# A minibinder on an acidic face of arsenate reductase

The binder covered a patch of bacterial arsenate reductase built around one helix, where exposed acidic side chains lay beside two lysines and a tyrosine. Next to this helix, strands supplied hydrophobic residues and a loop added more negative charge.

Target sequence: MLHVIGIKNCDTIKKTRKWLTENEIEFEFIDLKKEPLTIDEIKELEYKVGLDVLVNKRGTTYRNLGLKDKNLSDQDMIQTLQENQSMIKRPVLVFDEAVLVGYDEEAFKNFVGLEDSTES

Starting binder, 93 residues: MARFTEEDRRELGRDPELAREFARFALRYRREGRLRDPGSLLGLARLFMEERGIKVTWEMVRAFSRASQRARELPDEERARLSARMMLREALR

Structures and shifts in binding alike were computed predictions, not measurements. Each step made one change to the reference, meaning the best design up to that point, and only changes that improved on it were carried forward.

## 1. R66H

R66, on binder helix 4, formed a salt bridge with target E41 and was changed to histidine. The variant's predicted engagement with the target remained about steady, and the starting design stayed the reference. H66 hydrogen-bonded to E41, while the bridge between binder R62 and target E35 disappeared. Neither ion pair appeared essential in this setting.

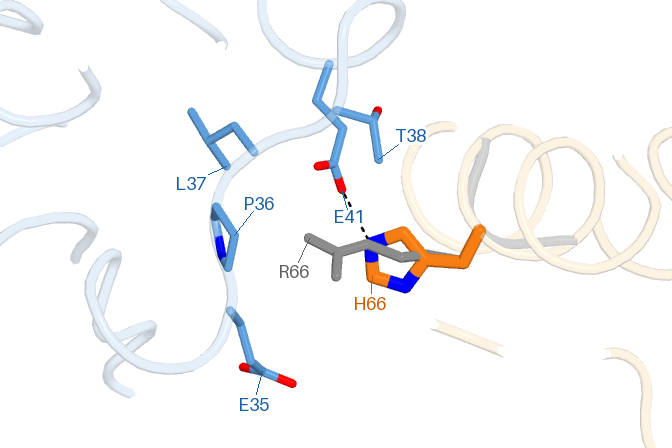
R66H, with the old side chain in gray, the new one in orange and target E35, P36, L37, T38 and E41 in blue. Only one of the repeated predictions is pictured each time, with dashes for its possible hydrogen bonds; the text goes by what most predictions agree on, which may be fewer bonds.

## 2. R62E

R62, also on helix 4, lay against target I30 and paired with target E35. Reversing its charge with R62E was predicted to make a far looser binder than the reference. The variant could not be placed reliably on the target. Repulsion from this acidic surface was a plausible cause, as was the loss of arginine's long reach toward I30.

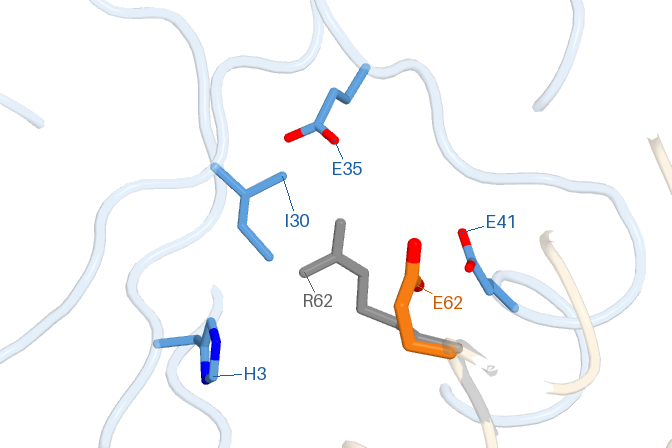
R62E, overlaid on the reference pose, with target H3, I30, E35 and E41.

## 3. R66K

R66K kept the positive charge of the arginine that bridged to target E41. With this change, the binder was predicted to hold the target about as firmly. K66 lost the bridge and only grazed target E35. Together with the histidine variant, this suggested that position 66 contributed little through its ion pair.

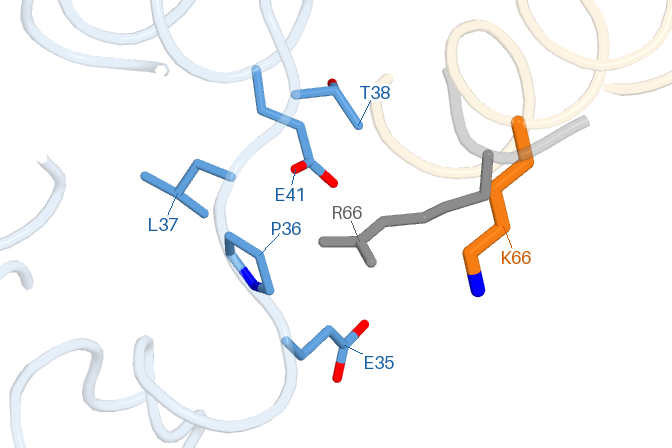
R66K beside target E35, P36, L37, T38 and E41.

## 4. W58M

W58, on helix 4, nestled among target I5, E41, E44, L45 and V94, and its backbone hydrogen-bonded to that of target D96. It was changed to methionine. Predicted engagement faded sharply, and no dependable bound arrangement emerged. Although hydrophobic, methionine is slimmer and more flexible, and it probably could not span the target's helix and strands as the broad indole ring had.

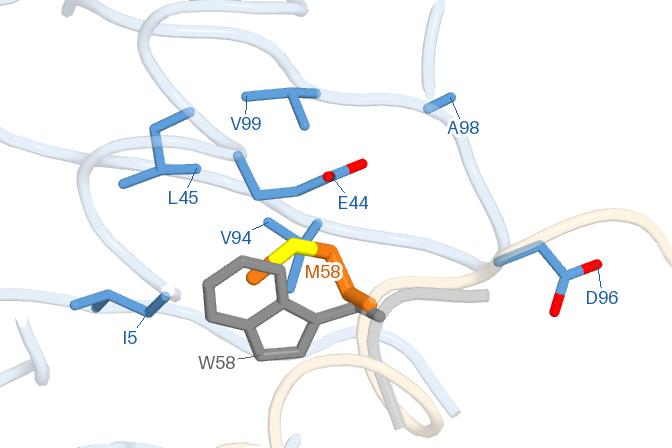
W58M, overlaid on the reference pose, with target I5, E44, L45, V94 and D96 among the residues shown.

## 5. R46M

R46, on binder helix 3, formed a salt bridge with target E44 and rested against target Y47. R46M made the binder far looser in the prediction, leaving its position on the target uncertain. Methionine preserved much of the side chain's length, so the likely deficit was the guanidinium group, which can both pair with a carboxylate and lie against an aromatic ring.

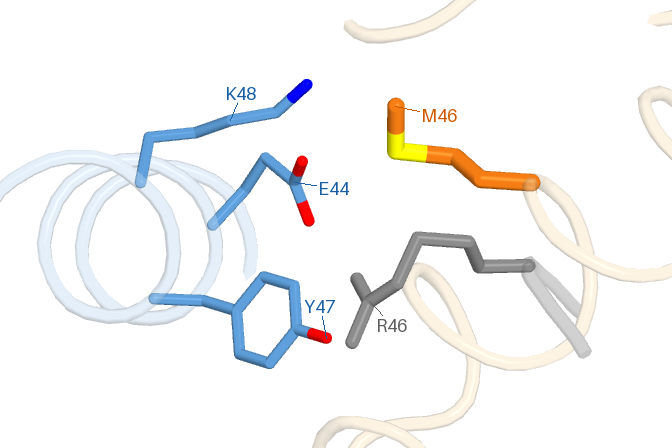
R46M beside target E44, Y47 and K48.

## 6. L42R

L42, a turn away on helix 3, touched target D40 and was changed to arginine. With L42R, the binder was predicted to hold the target less firmly. The modelled complex was too uncertain to assign new contacts. Nearby acids did not guarantee a home for a positive charge, perhaps because arginine could not pair with them well enough to repay the cost of shedding water.

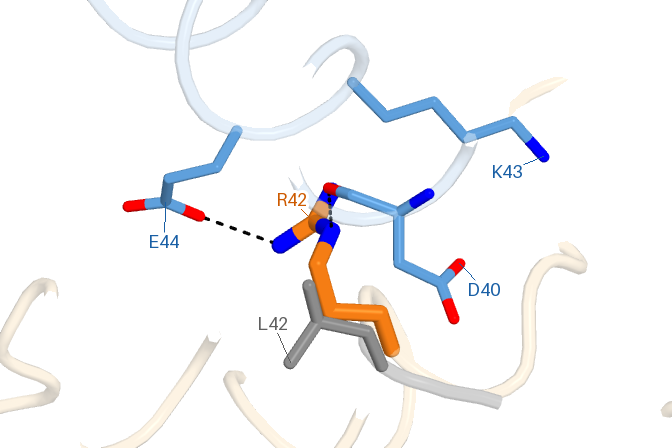
L42R beside target D40, K43 and E44.

## 7. V61L

V61L enlarged a helix 4 side chain that sat against target E41 and E44. Computed engagement stayed essentially level, so valine was retained. L61 touched only E44, which gained packing from binder L42 and R46 and a hydrogen bond from the backbone of binder G43, but lost its contact with binder W58. The interface seemed to have redistributed its contacts without net benefit.

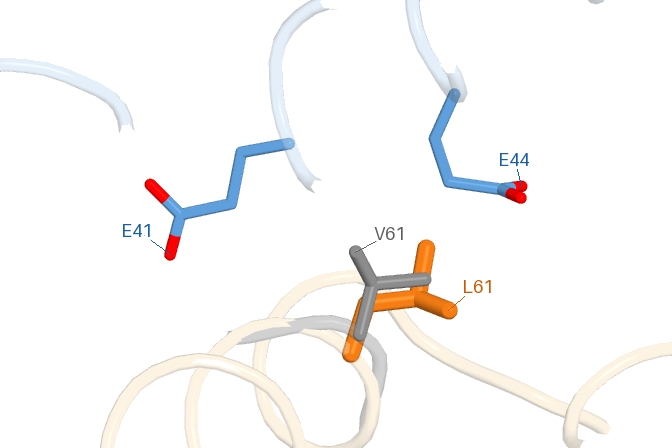
V61L beside target E41 and E44.

## 8. R62T

R62T put a short, neutral residue in place of the arginine that reached target I30 and E35. The result was a far looser predicted binder with no well-defined placement. Because threonine carries no charge, repulsion alone could not explain both results at this position. Arginine's reach and overall positive charge probably mattered, even though its particular bridge to E35 had been dispensable in step 1.

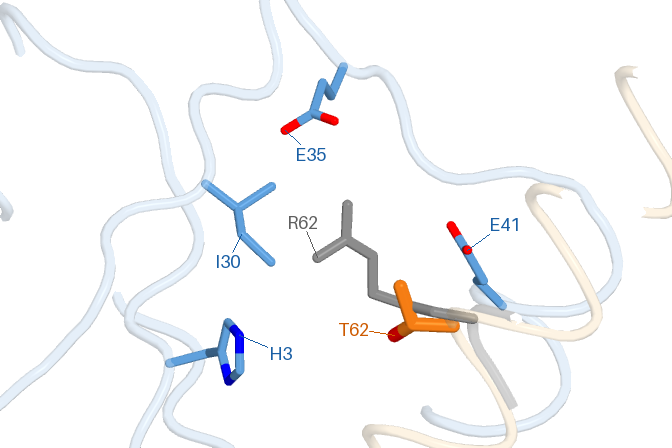
R62T, overlaid on the reference pose, with target H3, I30, E35 and E41.

## 9. D37M

Binder D37, in the loop before helix 3, formed a salt bridge with target K43. With D37M, the modelled binder held the target less firmly. M37 found no lasting partner on the target. The loss suggested that K43, a basic spot on a mostly acidic helix, was best met by a negative charge from this loop.

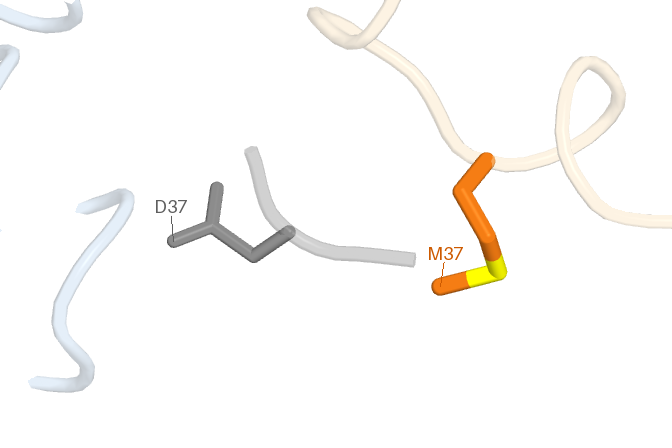
D37M, with the reference binder overlaid on the variant's pose and no target residue near enough to show.

## 10. T57L

T57, in the loop leading into helix 4, lay against target D96 and was changed to leucine. Predicted engagement fell steeply, and the binding geometry became unreliable. Threonine just before a helix often caps it, so leucine may have disturbed the setting of the neighboring W58. It may also have crowded D96 with a larger, nonpolar group.

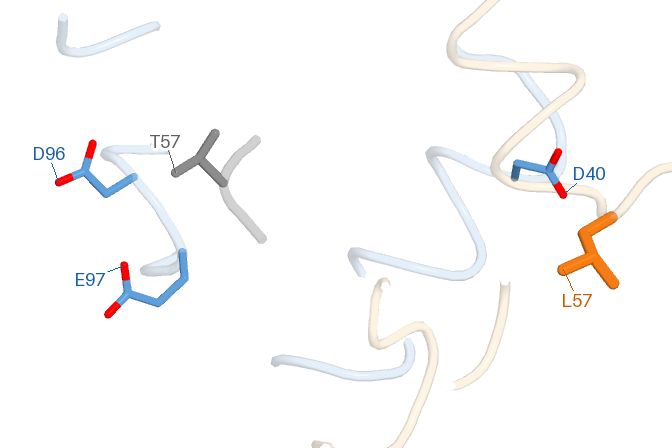
T57L, overlaid on the reference pose, with target D40, D96 and E97.

## 11. L42Y

L42Y placed an aromatic ring where leucine had touched target D40. It was predicted to make a far tighter binder, and the variant became the reference. Y42 lay across target D40, E44 and Y47 and hydrogen-bonded to E44. Among other shifts, binder R46 gained packing against E44 and binder D37 against target Q75, while binder W58 lost its contact with E44. Tyrosine probably suited the site by combining a broad, rigid surface with a polar tip, a combination that neither leucine nor the flexible arginine offered.

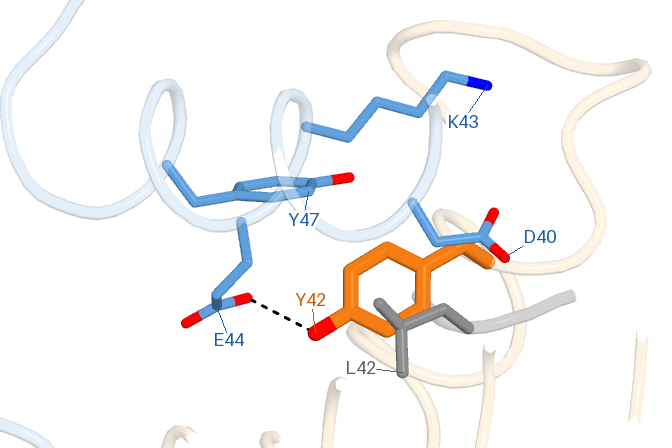
L42Y beside target D40, K43, E44 and Y47.

## 12. R36S

In the new reference, binder loop residue R36 formed a salt bridge with target E46. With R36S, the binder was expected to hold the target about as firmly, and arginine stayed. S36 made no persistent contact. The bridge may have been worth little because water competes effectively for charged groups at the edge of an interface.

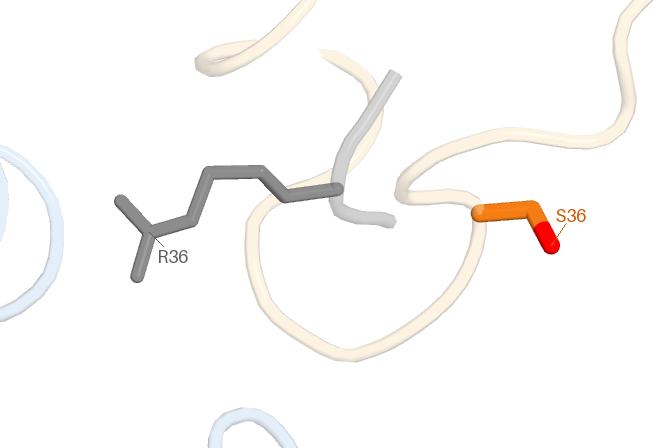
R36S, with the reference binder overlaid on the variant's pose and no target residue near enough to show.

## 13. S40D

Binder S40, in the same loop, hydrogen-bonded to target K43 and was changed to aspartate. Predicted engagement intensified, and S40D joined L42Y in the reference. The binder's new D40 formed a salt bridge with K43, while binder D37 gave up its own. The lysine had thus exchanged partners, and the gain suggested that position 40 presented a carboxylate to it more favorably.

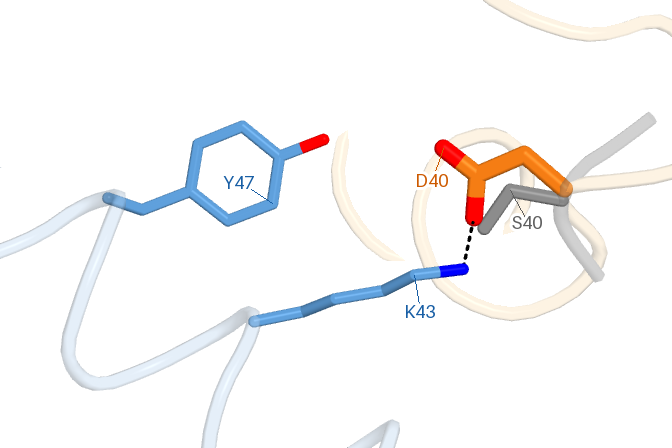
S40D beside target K43 and Y47.

## 14. Y29M

Y29, on binder helix 2, had no sustained contact with the target. Y29M made the binder tighter in the prediction and was carried into the reference. M29 had no sustained contact either, so the interface did not explain the gain. An indirect effect on the binder's own packing was possible but unproven.

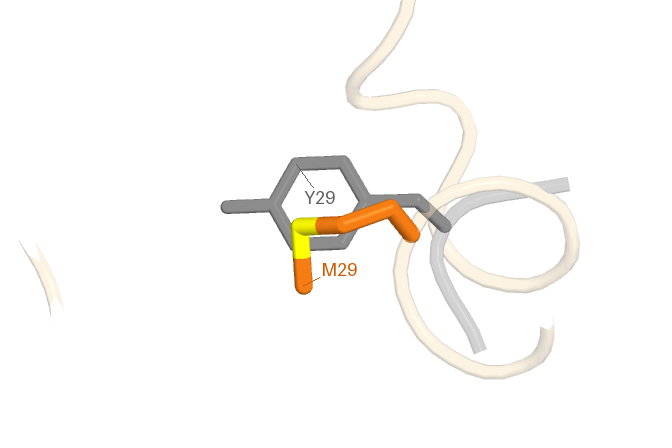
Y29M, with no target residue near enough to show.

## 15. Y42T

Binder Y42 now covered target D40, K43, E44 and Y47 and still hydrogen-bonded to E44. Y42T kept a hydroxyl group but removed the ring. With it, the binder was predicted to hold the target far less firmly. T42 reached only target D40, through packing and a hydrogen bond, and binder R46 lost its packing against E44. New polar contacts, from binder K55 to target E97 and binder R62 to target H3, did not compensate. A hydroxyl apparently could not stand in for tyrosine without the ring's surface and reach.

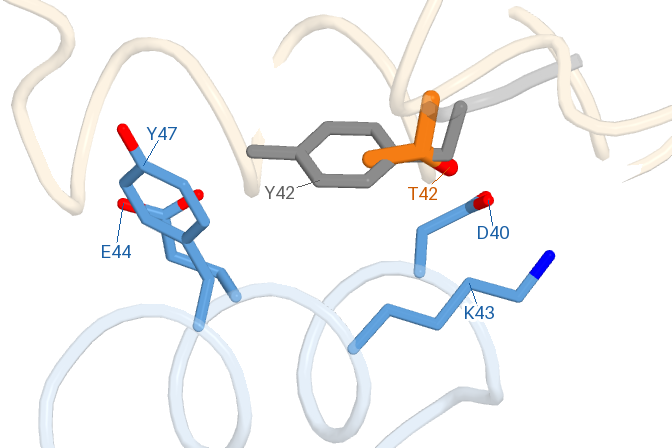
Y42T beside target D40, K43, E44 and Y47.

## 16. D40Y

Binder D40, the partner of target K43, was changed to tyrosine. The variant's computed engagement weakened. Y40 made no stable contact, and the bridge from binder R36 to target D74 also vanished. The three residues compared at position 40 fitted a simple reading: the site favored a charged partner for K43 over a neutral side chain, whether small or large.

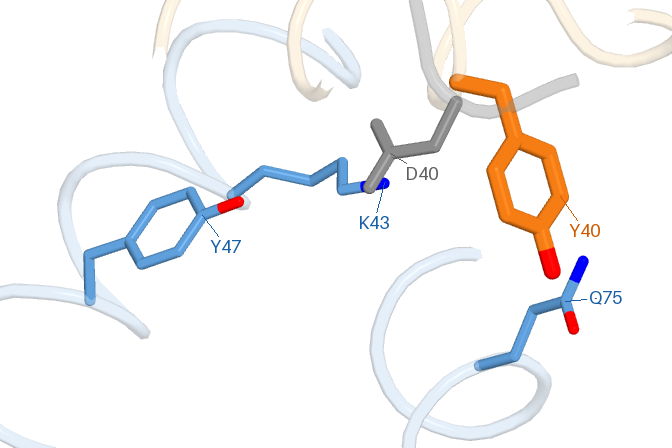
D40Y in the binder, beside target K43, Y47 and Q75.

## 17. E59D

E59, on helix 4, sat close to the like charge of target D96. Shortening it with E59D left the predicted binding neither appreciably tighter nor looser, and the reference stood. D59 no longer approached D96 and made no regular contact, while binder R36 again lost its bridge to target D74. Either the repulsion had been mild or its relief was offset elsewhere.

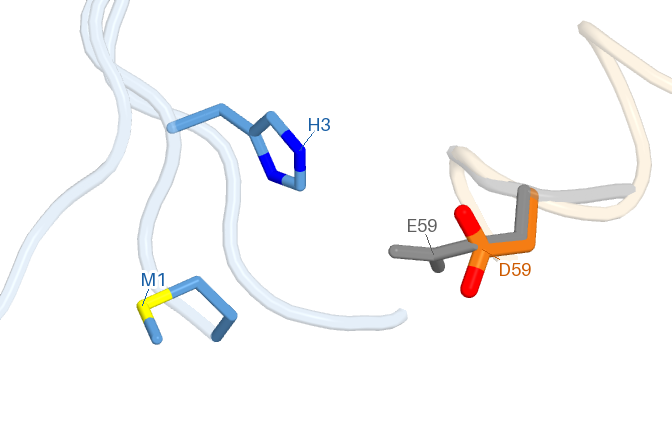
E59D beside target M1 and H3.

## 18. V56E

Binder V56, in the loop before helix 4, leaned on target E44, and its backbone hydrogen-bonded to target K48. With V56E, the binder was predicted to hold the target far less firmly, and no trustworthy pose was obtained. A carboxylate in place of the small hydrophobic group probably repelled E44 and may have pulled the backbone away from K48.

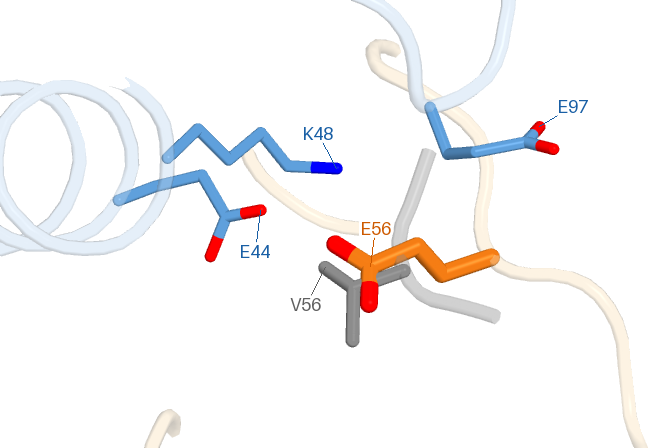
V56E beside target E44, K48 and E97.

## The resulting design and the target's preferences

The best design was the reference established in step 14. It carried L42Y, S40D and Y29M, had a confidently modelled interface, and was predicted to bind far better than the start.

Final sequence: MARFTEEDRRELGRDPELAREFARFALRMRREGRLRDPGDLYGLARLFMEERGIKVTWEMVRAFSRASQRARELPDEERARLSARMMLREALR

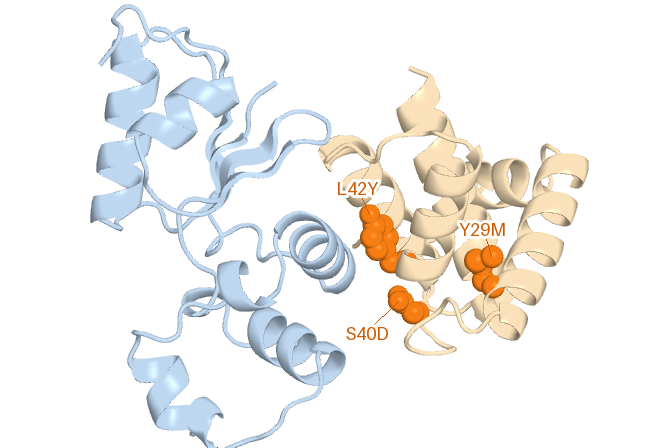
The whole final complex, with the target in pale blue, the binder in pale orange and the side chains changed by Y29M, S40D and L42Y as orange spheres.

The predictions favored two aromatic anchors on the binder: Y42 lying along the target helix and hydrogen-bonding to its E44, and W58 reaching target I5, L37, L45 and V94. Around these, they favored well-placed charges, with arginine at binder position 46 for target E44 and Y47, and aspartate at binder position 40 for target K43. The compact V56 and T57 were best left in place. So was R62 when tested in the starting design, although it was not among the final contacts. Methionine was preferred at binder position 29 for reasons the contacts did not reveal.

Binder positions 36, 59, 61 and 66 tolerated the changes tried, so a modelled salt bridge alone was a poor guide to importance. The predictions argued against shrinking either aromatic anchor, putting arginine at 42, replacing the arginines at 46 or 62, leaving target K43 without an acidic partner, or introducing leucine at 57 or an acid at 56.